Single and combined mutations in a minibinder against F0F1 ATP synthase subunit delta

The target is F0F1 ATP synthase subunit delta from Buchnera aphidicola; the sequence shown may be one domain of it.

Target: MNFKRINISYPYAKAAFNYSLNNNCLEQWKEMLSFSSQILNDNYIQNLFLNSIYSHKNMASILLLILDNKIDKFFKNFIRLIGIHNRILIINFIFKEFMILYYKYNNILNVTLTSCVLLNNNELNIIKQKLENKLSKKINILNIIDKSILGGIILQFNDTVFDFSIRNNLKLLSDFLQC

Starting binder, the first template: SRRRRRRRRREIRQEYEEKLIIFLIKMPPPKLKALGKKLAAALKMADDDDEDDEDLDAWEAAIDALLEEAEEELQ

Predicted starting complex, target first:
Amino acid sequence: MNFKRINISYPYAKAAFNYSLNNNCLEQWKEMLSFSSQILNDNYIQNLFLNSIYSHKNMASILLLILDNKIDKFFKNFIRLIGIHNRILIINFIFKEFMILYYKYNNILNVTLTSCVLLNNNELNIIKQKLENKLSKKINILNIIDKSILGGIILQFNDTVFDFSIRNNLKLLSDFLQC
Amino acid sequence: SRRRRRRRRREIRQEYEEKLIIFLIKMPPPKLKALGKKLAAALKMADDDDEDDEDLDAWEAAIDALLEEAEEELQ
Repeated sequence: MNFKRINISYPYAKAAFNYSLNNNCLEQWKEMLSFSSQILNDNYIQNLFLNSIYSHKNMASILLLILDNKIDKFFKNFIRLIGIHNRILIINFIFKEFMILYYKYNNILNVTLTSCVLLNNNELNIIKQKLENKLSKKINILNIIDKSILGGIILQFNDTVFDFSIRNNLKLLSDFLQC
Repeated sequence: SRRRRRRRRREIRQEYEEKLIIFLIKMPPPKLKALGKKLAAALKMADDDDEDDEDLDAWEAAIDALLEEAEEELQ
């Protein structure tokens, strides 16, 4: 049963993801974790660790030597930290958890665009590109038709709603006039 | 419920641990080693199945002390 290993690996995966995202090195950390996981899954390396008298602390040093120039100093410290806890083998689980976060982030920021009429592909691509530039994310737009908004658009993503509809402007005016 | 309270406590600990890991990877290697061992000890404090508020408070105090020490080293 691997639930305890998953609970241990998740904070490391989330730290790696959030650090690399905030420092604009997400792809580099993906590659560095992928290389680390490939090395640890190699049959020669597994036999070396299983059949040797090397301590678990030495496993981190061996991994760092193999990776060498392919990783930066912050990723070296990430490996050192895991090595201090004698848990180098959780890197495979860390990579798996990281890739789940990576796919969620890169595959879909789903934006619901509500309009009175169906937008054509050219109009949607213009909006998609402007949103991608503004938000620095890949965008998937779902166009929904709602004639009750009278005009304009409503953009919805995650917990955020931007209501640029004529319906909302009339509602705001109506609320003002009742005061 | 008891299960919902355990899940929330585990989620809080994971959030603190995530932030501390991000902070620790910025440290010079000698300091990383020292603080990393303290983190491992604090995580073992939280390993018991029957958690109470005093155990959580002790864990939070240990993590807060680690964060304070790490912030001094980055200045």

Every structure and every effect described here comes from a structure prediction model; binding has not been measured.

Candidate 1. The mutations are p.Arg10Lys/Gln14Lys/Ile21Ala/Ile25Trp, all in the binder's first helix. In the template, Arg10 just reaches target Asn7, while the Gln14 side chain hydrogen-bonds to the backbone of Asn7 and rests on Pro11. Ile21 fills a patch formed by Pro11, Tyr12, Ala15, Phe78 and Leu81. Ile25 lies against Tyr19, Trp29, Asn77 and Phe78, and its backbone hydrogen-bonds to Asn77. The combination is expected to reduce affinity greatly, so the template stays. The model cannot settle on a placement, which leaves no new contacts to read. One likely contributor is Ile21Ala, since alanine offers much less greasy surface to that patch.

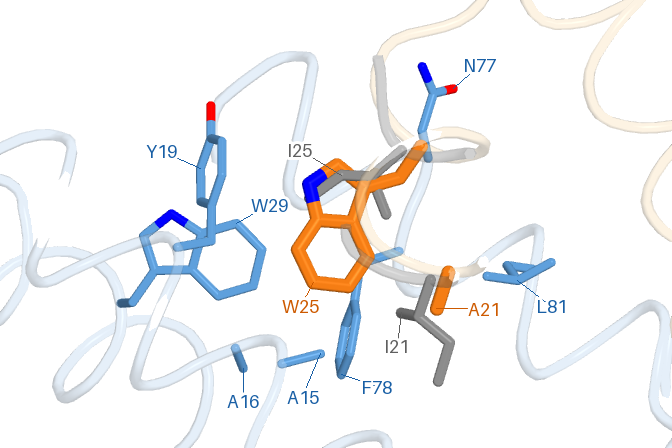
p.Ile25Trp and p.Ile21Ala (old side chains gray, new ones orange) near target residues Tyr19, Trp29, Phe78 and Leu81 (blue). Throughout, dashed lines are the polar contacts of just the one model drawn; the discussion ignores those that don't recur across predictions.

Candidate 2. Here p.Glu18Ala/Ala40Leu changes one residue in helix 1 and one in helix 2. Glu18 touches target Lys14 and Ala15 and hydrogen-bonds to Asn18; Ala40 sits against His85. Affinity is expected to stay about the same, and the template is kept. Ala18 gives up the hydrogen bond but touches Pro11, Lys14 and Ala15, and Leu40 still meets His85. Nearby, Gln14 now reaches Tyr10 and Glu15 forms a salt bridge with Lys14. These gains may offset the lost hydrogen bond.

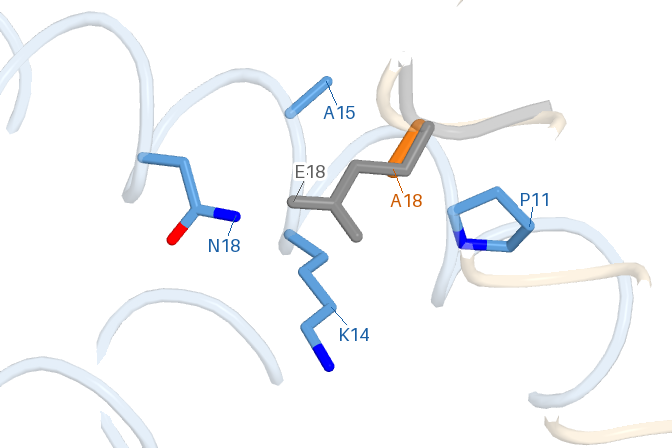
p.Glu18Ala near target residues Pro11, Lys14, Ala15 and Asn18.

Candidate 3. The set p.Glu18Gln/Leu24Val/Leu32Trp/Leu39His returns to position 18 and adds three leucine positions. On helix 1, Glu18 has the contacts just described and Leu24 touches target Leu81. On helix 2, Leu32 lies on Asn77, Arg80 and Leu81, and Leu39 on His85. A large reduction in affinity is expected, and the template does not change. No reliable placement emerges, so the fault cannot be assigned to one mutation. Replacing Leu39 with the more polar histidine may weaken the greasy contact there.

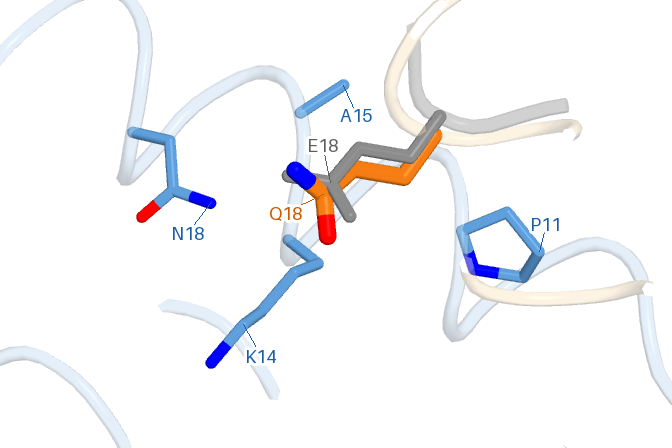
p.Glu18Gln near target residues Pro11, Lys14, Ala15 and Asn18.

Candidate 4. Next comes p.Glu17Tyr/Lys26Phe/Met27Gln/Ala40Asn. Glu17 and Lys26, on helix 1, touch target Pro11 and Tyr19 respectively. Met27, in the loop that follows, hydrogen-bonds to Asn77 through its backbone, and Ala40 on helix 2 rests against His85. This candidate, too, is expected to reduce affinity greatly; the template carries on unaltered. With the binder's position uncertain, the contacts offer no explanation, and the four effects cannot be separated.

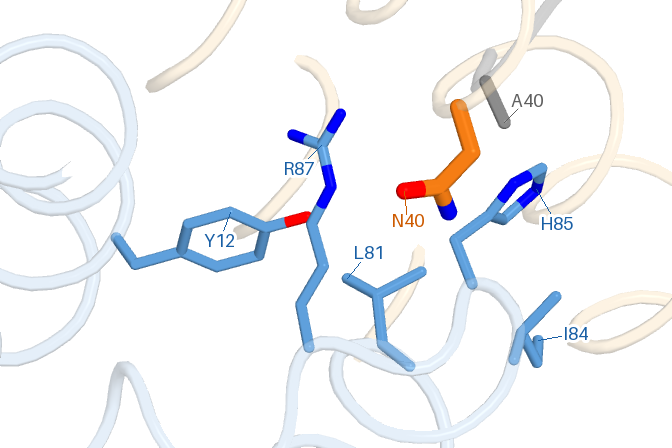
p.Ala40Asn near target residues Tyr12, Leu81, Ile84, His85 and Arg87.

Candidate 5. All four mutations in p.Glu18Arg/Ile22Val/Ile25Met/Lys26Asn fall on helix 1. Glu18 lies beside target Lys14 and Ala15 and hydrogen-bonds to Asn18, Ile22 touches Ala15 and Tyr19, Ile25 occupies the Tyr19, Trp29, Asn77 and Phe78 surface, and Lys26 leans on Tyr19. The model expects affinity to fall greatly, and the template remains. Again there is no dependable pose. Arg18 may contribute, because it would bring positive charge towards the positively charged Lys14.

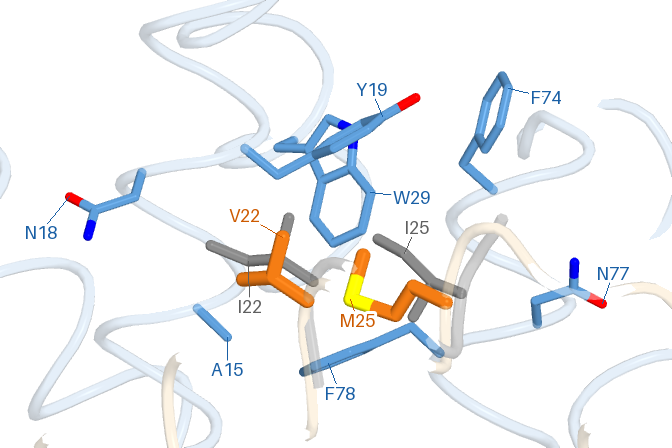
p.Ile25Met and p.Ile22Val near target residues Ala15, Tyr19, Trp29 and Phe78.

Candidate 6. The pair is p.Glu18Ala/Leu43Asp. Glu18 touches target Lys14 and Ala15 and hydrogen-bonds to Asn18, whereas Leu43, on helix 2, has no steady contact with the target. Together they are expected to enhance affinity, and this candidate becomes the template. Ala18 touches Pro11, Lys14 and Ala15, Asp43 hydrogen-bonds to His85, and Gln14 reaches Tyr10. In exchange, Lys33 loses Ile84 and Gly36 loses its backbone hydrogen bond to His85. Since Glu18Ala came with no clear change in candidate 2, Asp43 may supply much of the gain, though neither mutation is tested alone.

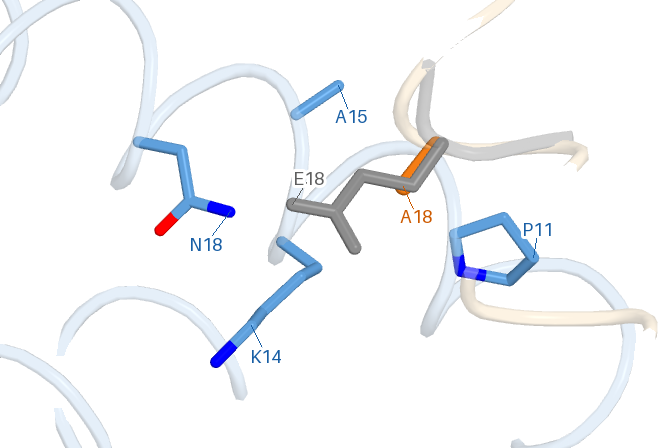
p.Glu18Ala near target residues Pro11, Lys14, Ala15 and Asn18.

Candidate 7. Both newly changed positions move again in p.Ala18Glu/Asp43Gly. Ala18 touches target Pro11, Lys14 and Ala15; Asp43 hydrogen-bonds to His85. The pair is expected to reduce affinity, so the template holds. Glu18 recovers its hydrogen bond to Asn18, but Gly43 has no steady contact and Gln14 loses Tyr10. A plausible reason is that glycine has no side chain with which to replace Asp43's polar contact.

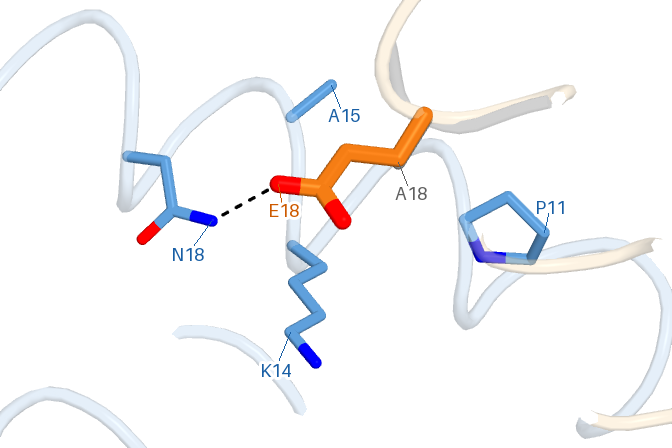
p.Ala18Glu near target residues Pro11, Lys14, Ala15 and Asn18.

Candidate 8. The mutations are p.Gln14Asp/Ile22Glu/Leu39Phe/Leu56Phe. On helix 1, Gln14 hydrogen-bonds to the backbone of target Asn7 and touches Tyr10 and Pro11, while Ile22 meets Ala15 and Tyr19. On helix 2, Leu39 only grazes Tyr12 and His85; Leu56, on helix 3, has no steady contact. Affinity is expected to be greatly enhanced, and this candidate becomes the template. Asp14 keeps only Tyr10, Glu22 touches Ala15 and hydrogen-bonds to Asn18, and Phe39 lies firmly against His85. Asp43 now forms a salt bridge with Arg87. Better polar and aromatic contacts may explain the gain, but the four contributions are not separated.

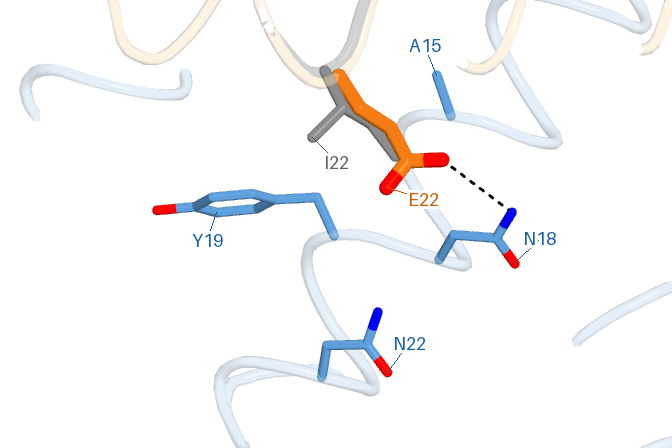
p.Ile22Glu near target residues Ala15, Asn18, Tyr19 and Asn22.

Candidate 9. In p.Ile21Arg/Pro29Val, Ile21 again covers target Pro11, Tyr12, Ala15, Phe78 and Leu81, and Pro29, at helix 2, brushes Asn77 and Arg80. A great loss of affinity is expected; the template is retained. The binder shifts, and neither new residue keeps a steady contact. Glu22 loses Ala15 and Asn18, and Ile25 loses its packing against Asn77. Arg21 is the likelier cause, as a charged side chain suits a largely greasy patch poorly.

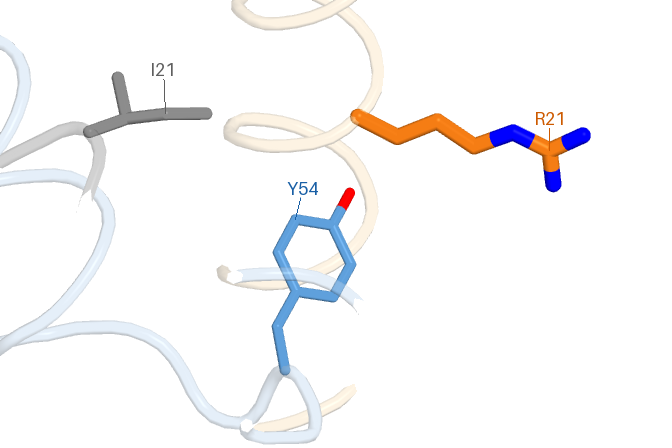
p.Ile21Arg near target Tyr54, with the old binder laid onto the new pose.

Candidate 10. Two helix 1 residues change in p.Arg10Lys/Glu22Gln. Arg10 just reaches target Asn7, and Glu22 touches Ala15 and hydrogen-bonds to Asn18. The expected affinity is much the same, and the template stays in place. Lys10 makes fuller contact with Asn7, while Gln22 keeps Ala15 but loses Asn18. Position 22 therefore seems not to depend strictly on a negative charge, unless Lys10 is compensating.

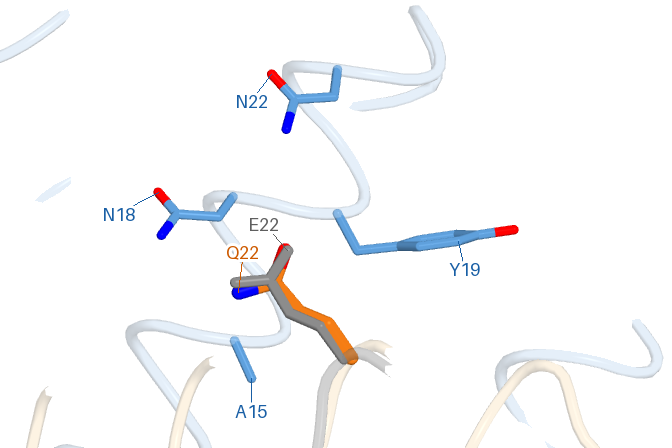
p.Glu22Gln near target residues Ala15, Asn18, Tyr19 and Asn22.

Candidate 11. This one carries p.Leu24Ala/Ile25Val/Lys37Ser/Phe39Lys. Leu24 touches target Leu81, Ile25 sits among Tyr19, Trp29, Asn77 and Phe78, Lys37 grazes Ile84, and Phe39 covers His85. Affinity is expected to drop greatly, and the template survives. Ala24 makes only slight contact, and Val25 loses Trp29 and Asn77 packing but keeps its backbone hydrogen bond. Lys39 still touches His85, yet it places positive charge close to Arg87, and Asp43's salt bridge with Arg87 disappears. Smaller greasy contacts and this like-charge pairing are both plausible causes.

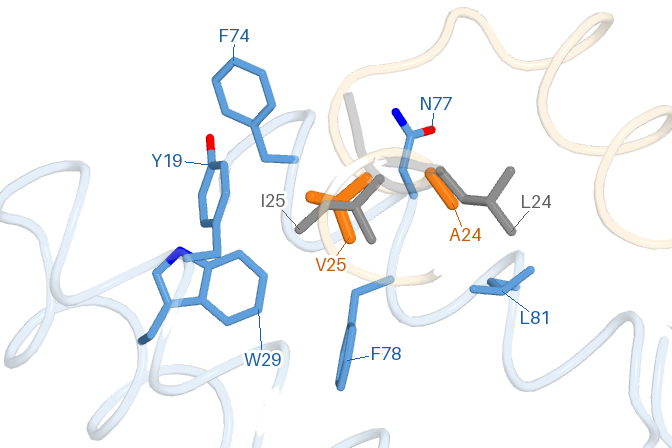
p.Ile25Val and p.Leu24Ala near target residues Tyr19, Trp29, Phe78 and Leu81.

Candidate 12. The set is p.Glu17Arg/Ile21Pro/Leu24Phe/Lys33Asp. Glu17 touches target Pro11, Ile21 fills its patch around Pro11 and Phe78, Leu24 meets Leu81, and Lys33, on helix 2, skims Ile84. A severe reduction in affinity is expected, leaving the template as it was. No trustworthy placement results. Pro21 is a reasonable suspect, because proline tends to break a helix when placed within it.

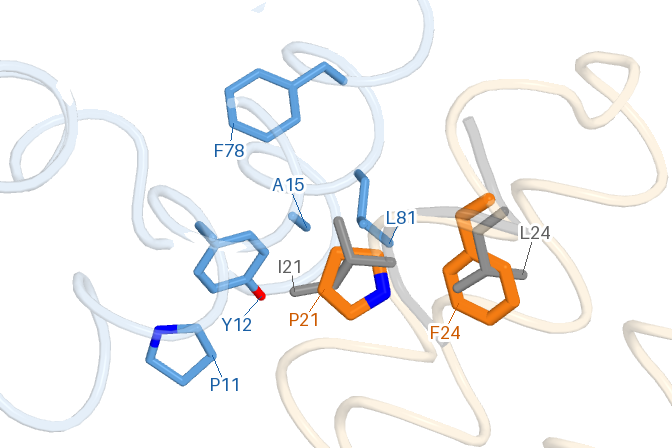
p.Ile21Pro and p.Leu24Phe near target residues Pro11, Tyr12, Ala15, Phe78 and Leu81.

Candidate 13. Here p.Glu17Leu/Asp49Glu pairs a helix 1 residue touching target Pro11 with a loop residue that has no steady contact. The pair is expected to reduce affinity, and the template is unchanged. Leu17 still touches Pro11, Glu49 slightly meets Lys4, and Glu22 loses its packing against Asn18. These small differences do not clearly explain the result.

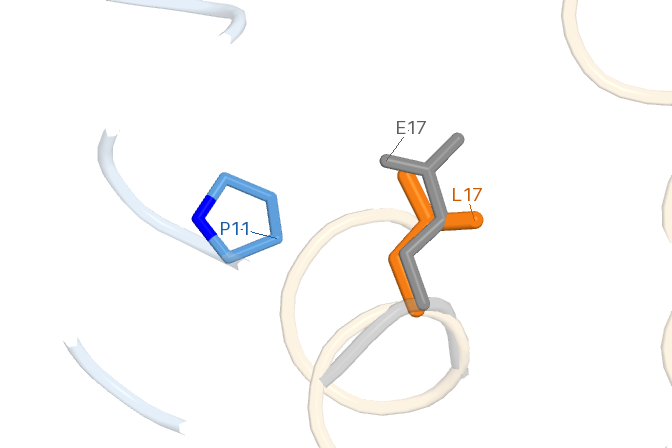
p.Glu17Leu near target Pro11.

Candidate 14. Both mutations in p.Asp47Ala/Asp49Glu lie in the loop after helix 2. Asp47 lightly touches target Lys4, and Asp49 has no steady contact. Little or no change in affinity is expected, and the template continues. Ala47 still brushes Lys4, Glu49 remains free, and Asp14 gains Pro11. The loop's light contacts probably contribute little. Because Asp49Glu is tolerated here, Glu17Leu becomes the likelier problem in candidate 13.

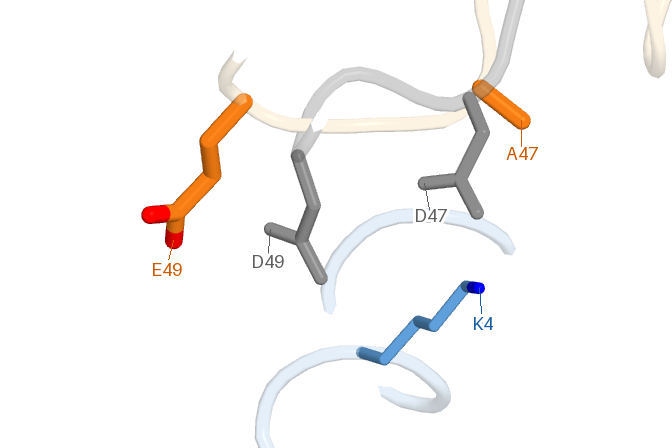
p.Asp47Ala and p.Asp49Glu near target Lys4.

Candidate 15. In p.Gly36Gln/Asp47Ser, Gly36 on helix 2 comes just within reach of target Leu81 and Ile84, and Asp47 grazes Lys4. The outcome is an expected reduction in affinity, so the template stands. Yet Gln36 gains fuller contact with Leu81, Ile84 and His85, and Asp14 gains Pro11. Ser47 loses Lys4, and Ile25 trades Asn77 packing for Phe74. The contacts do not account for the decline: more contact is not always predicted to be better.

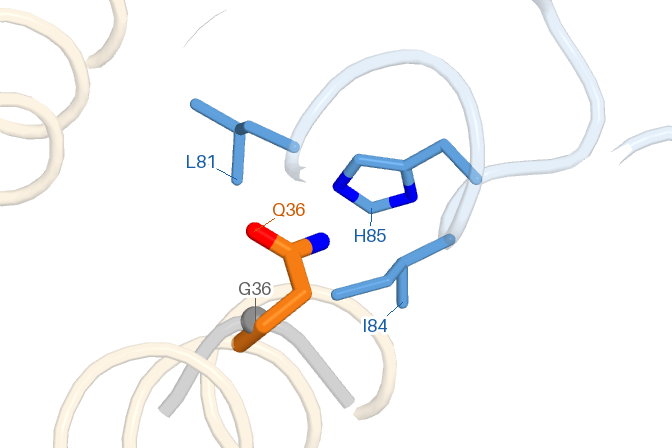
p.Gly36Gln near target residues Leu81, Ile84 and His85.

Candidate 16. The mutations are p.Arg10Ser/Ala18Ile/Glu22Asp/Asp48Ala. Arg10 and Asp48 lightly touch target Asn7; Ala18 lies on Pro11, Lys14 and Ala15; Glu22 touches Ala15 and hydrogen-bonds to Asn18. Affinity is expected to hold roughly level, and the template is not replaced. Ile18 keeps all three of Ala18's contacts, and Asp14 gains Pro11. Ser10 has no steady contact, Asp22 only skims Ala15 and Tyr19, and Ala48 skims Lys4. The gain at Pro11 may balance the weaker contacts.

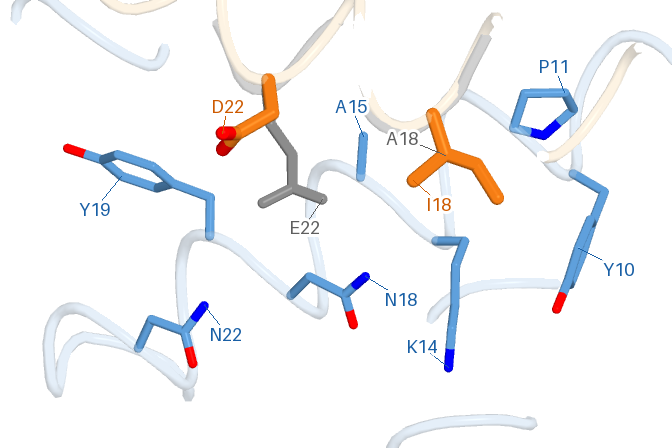
p.Ala18Ile and p.Glu22Asp near target residues Pro11, Lys14, Ala15 and Asn18.

The best predicted design is candidate 8, which combines p.Gln14Asp/Glu18Ala/Ile22Glu/Leu39Phe/Leu43Asp/Leu56Phe relative to the start.

Final binder: SRRRRRRRRREIRDEYEAKLIEFLIKMPPPKLKALGKKFAAADKMADDDDEDDEDFDAWEAAIDALLEEAEEELQ

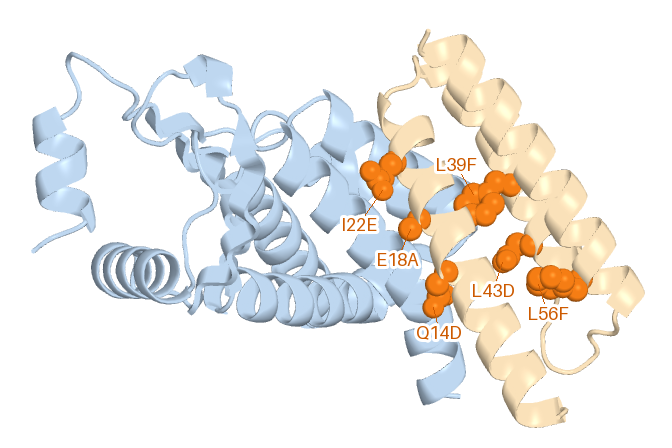
The whole final complex, with the target pale blue, the binder pale orange and the side chains that differ from the start shown as orange spheres.

What this target wants from a binder

The predictions favor a greasy core on helix 1. Ile21 suits the patch around target Pro11, Phe78 and Leu81; alanine, arginine and proline there all appear in candidates with large predicted losses. Ile25, beside Tyr19, Trp29 and Phe78, and Leu24, against Leu81, also look best left alone, although their replacements were always tested in company. On helix 2, Leu32 is similarly worth keeping, with the same doubt.

Around this core, requirements differ. Position 18 accepts small or greasy side chains, alanine or isoleucine, beside Pro11 and Ala15. Position 22 accepts glutamate, glutamine or aspartate near Asn18, in combinations that leave predicted affinity about level. Glu17 is best retained, since tyrosine, arginine and leucine all accompany losses.

Near His85 and Arg87, the favored pattern is an aromatic Phe39 with a negative Asp43. Lysine at 39 is best avoided, as it brings like charge towards Arg87. Glycine at 43 gives up a useful polar contact, and filling Gly36 with glutamine is doubtful. The loop residues at 47 to 49 appear to matter less, and changes there are best judged alongside whatever accompanies them.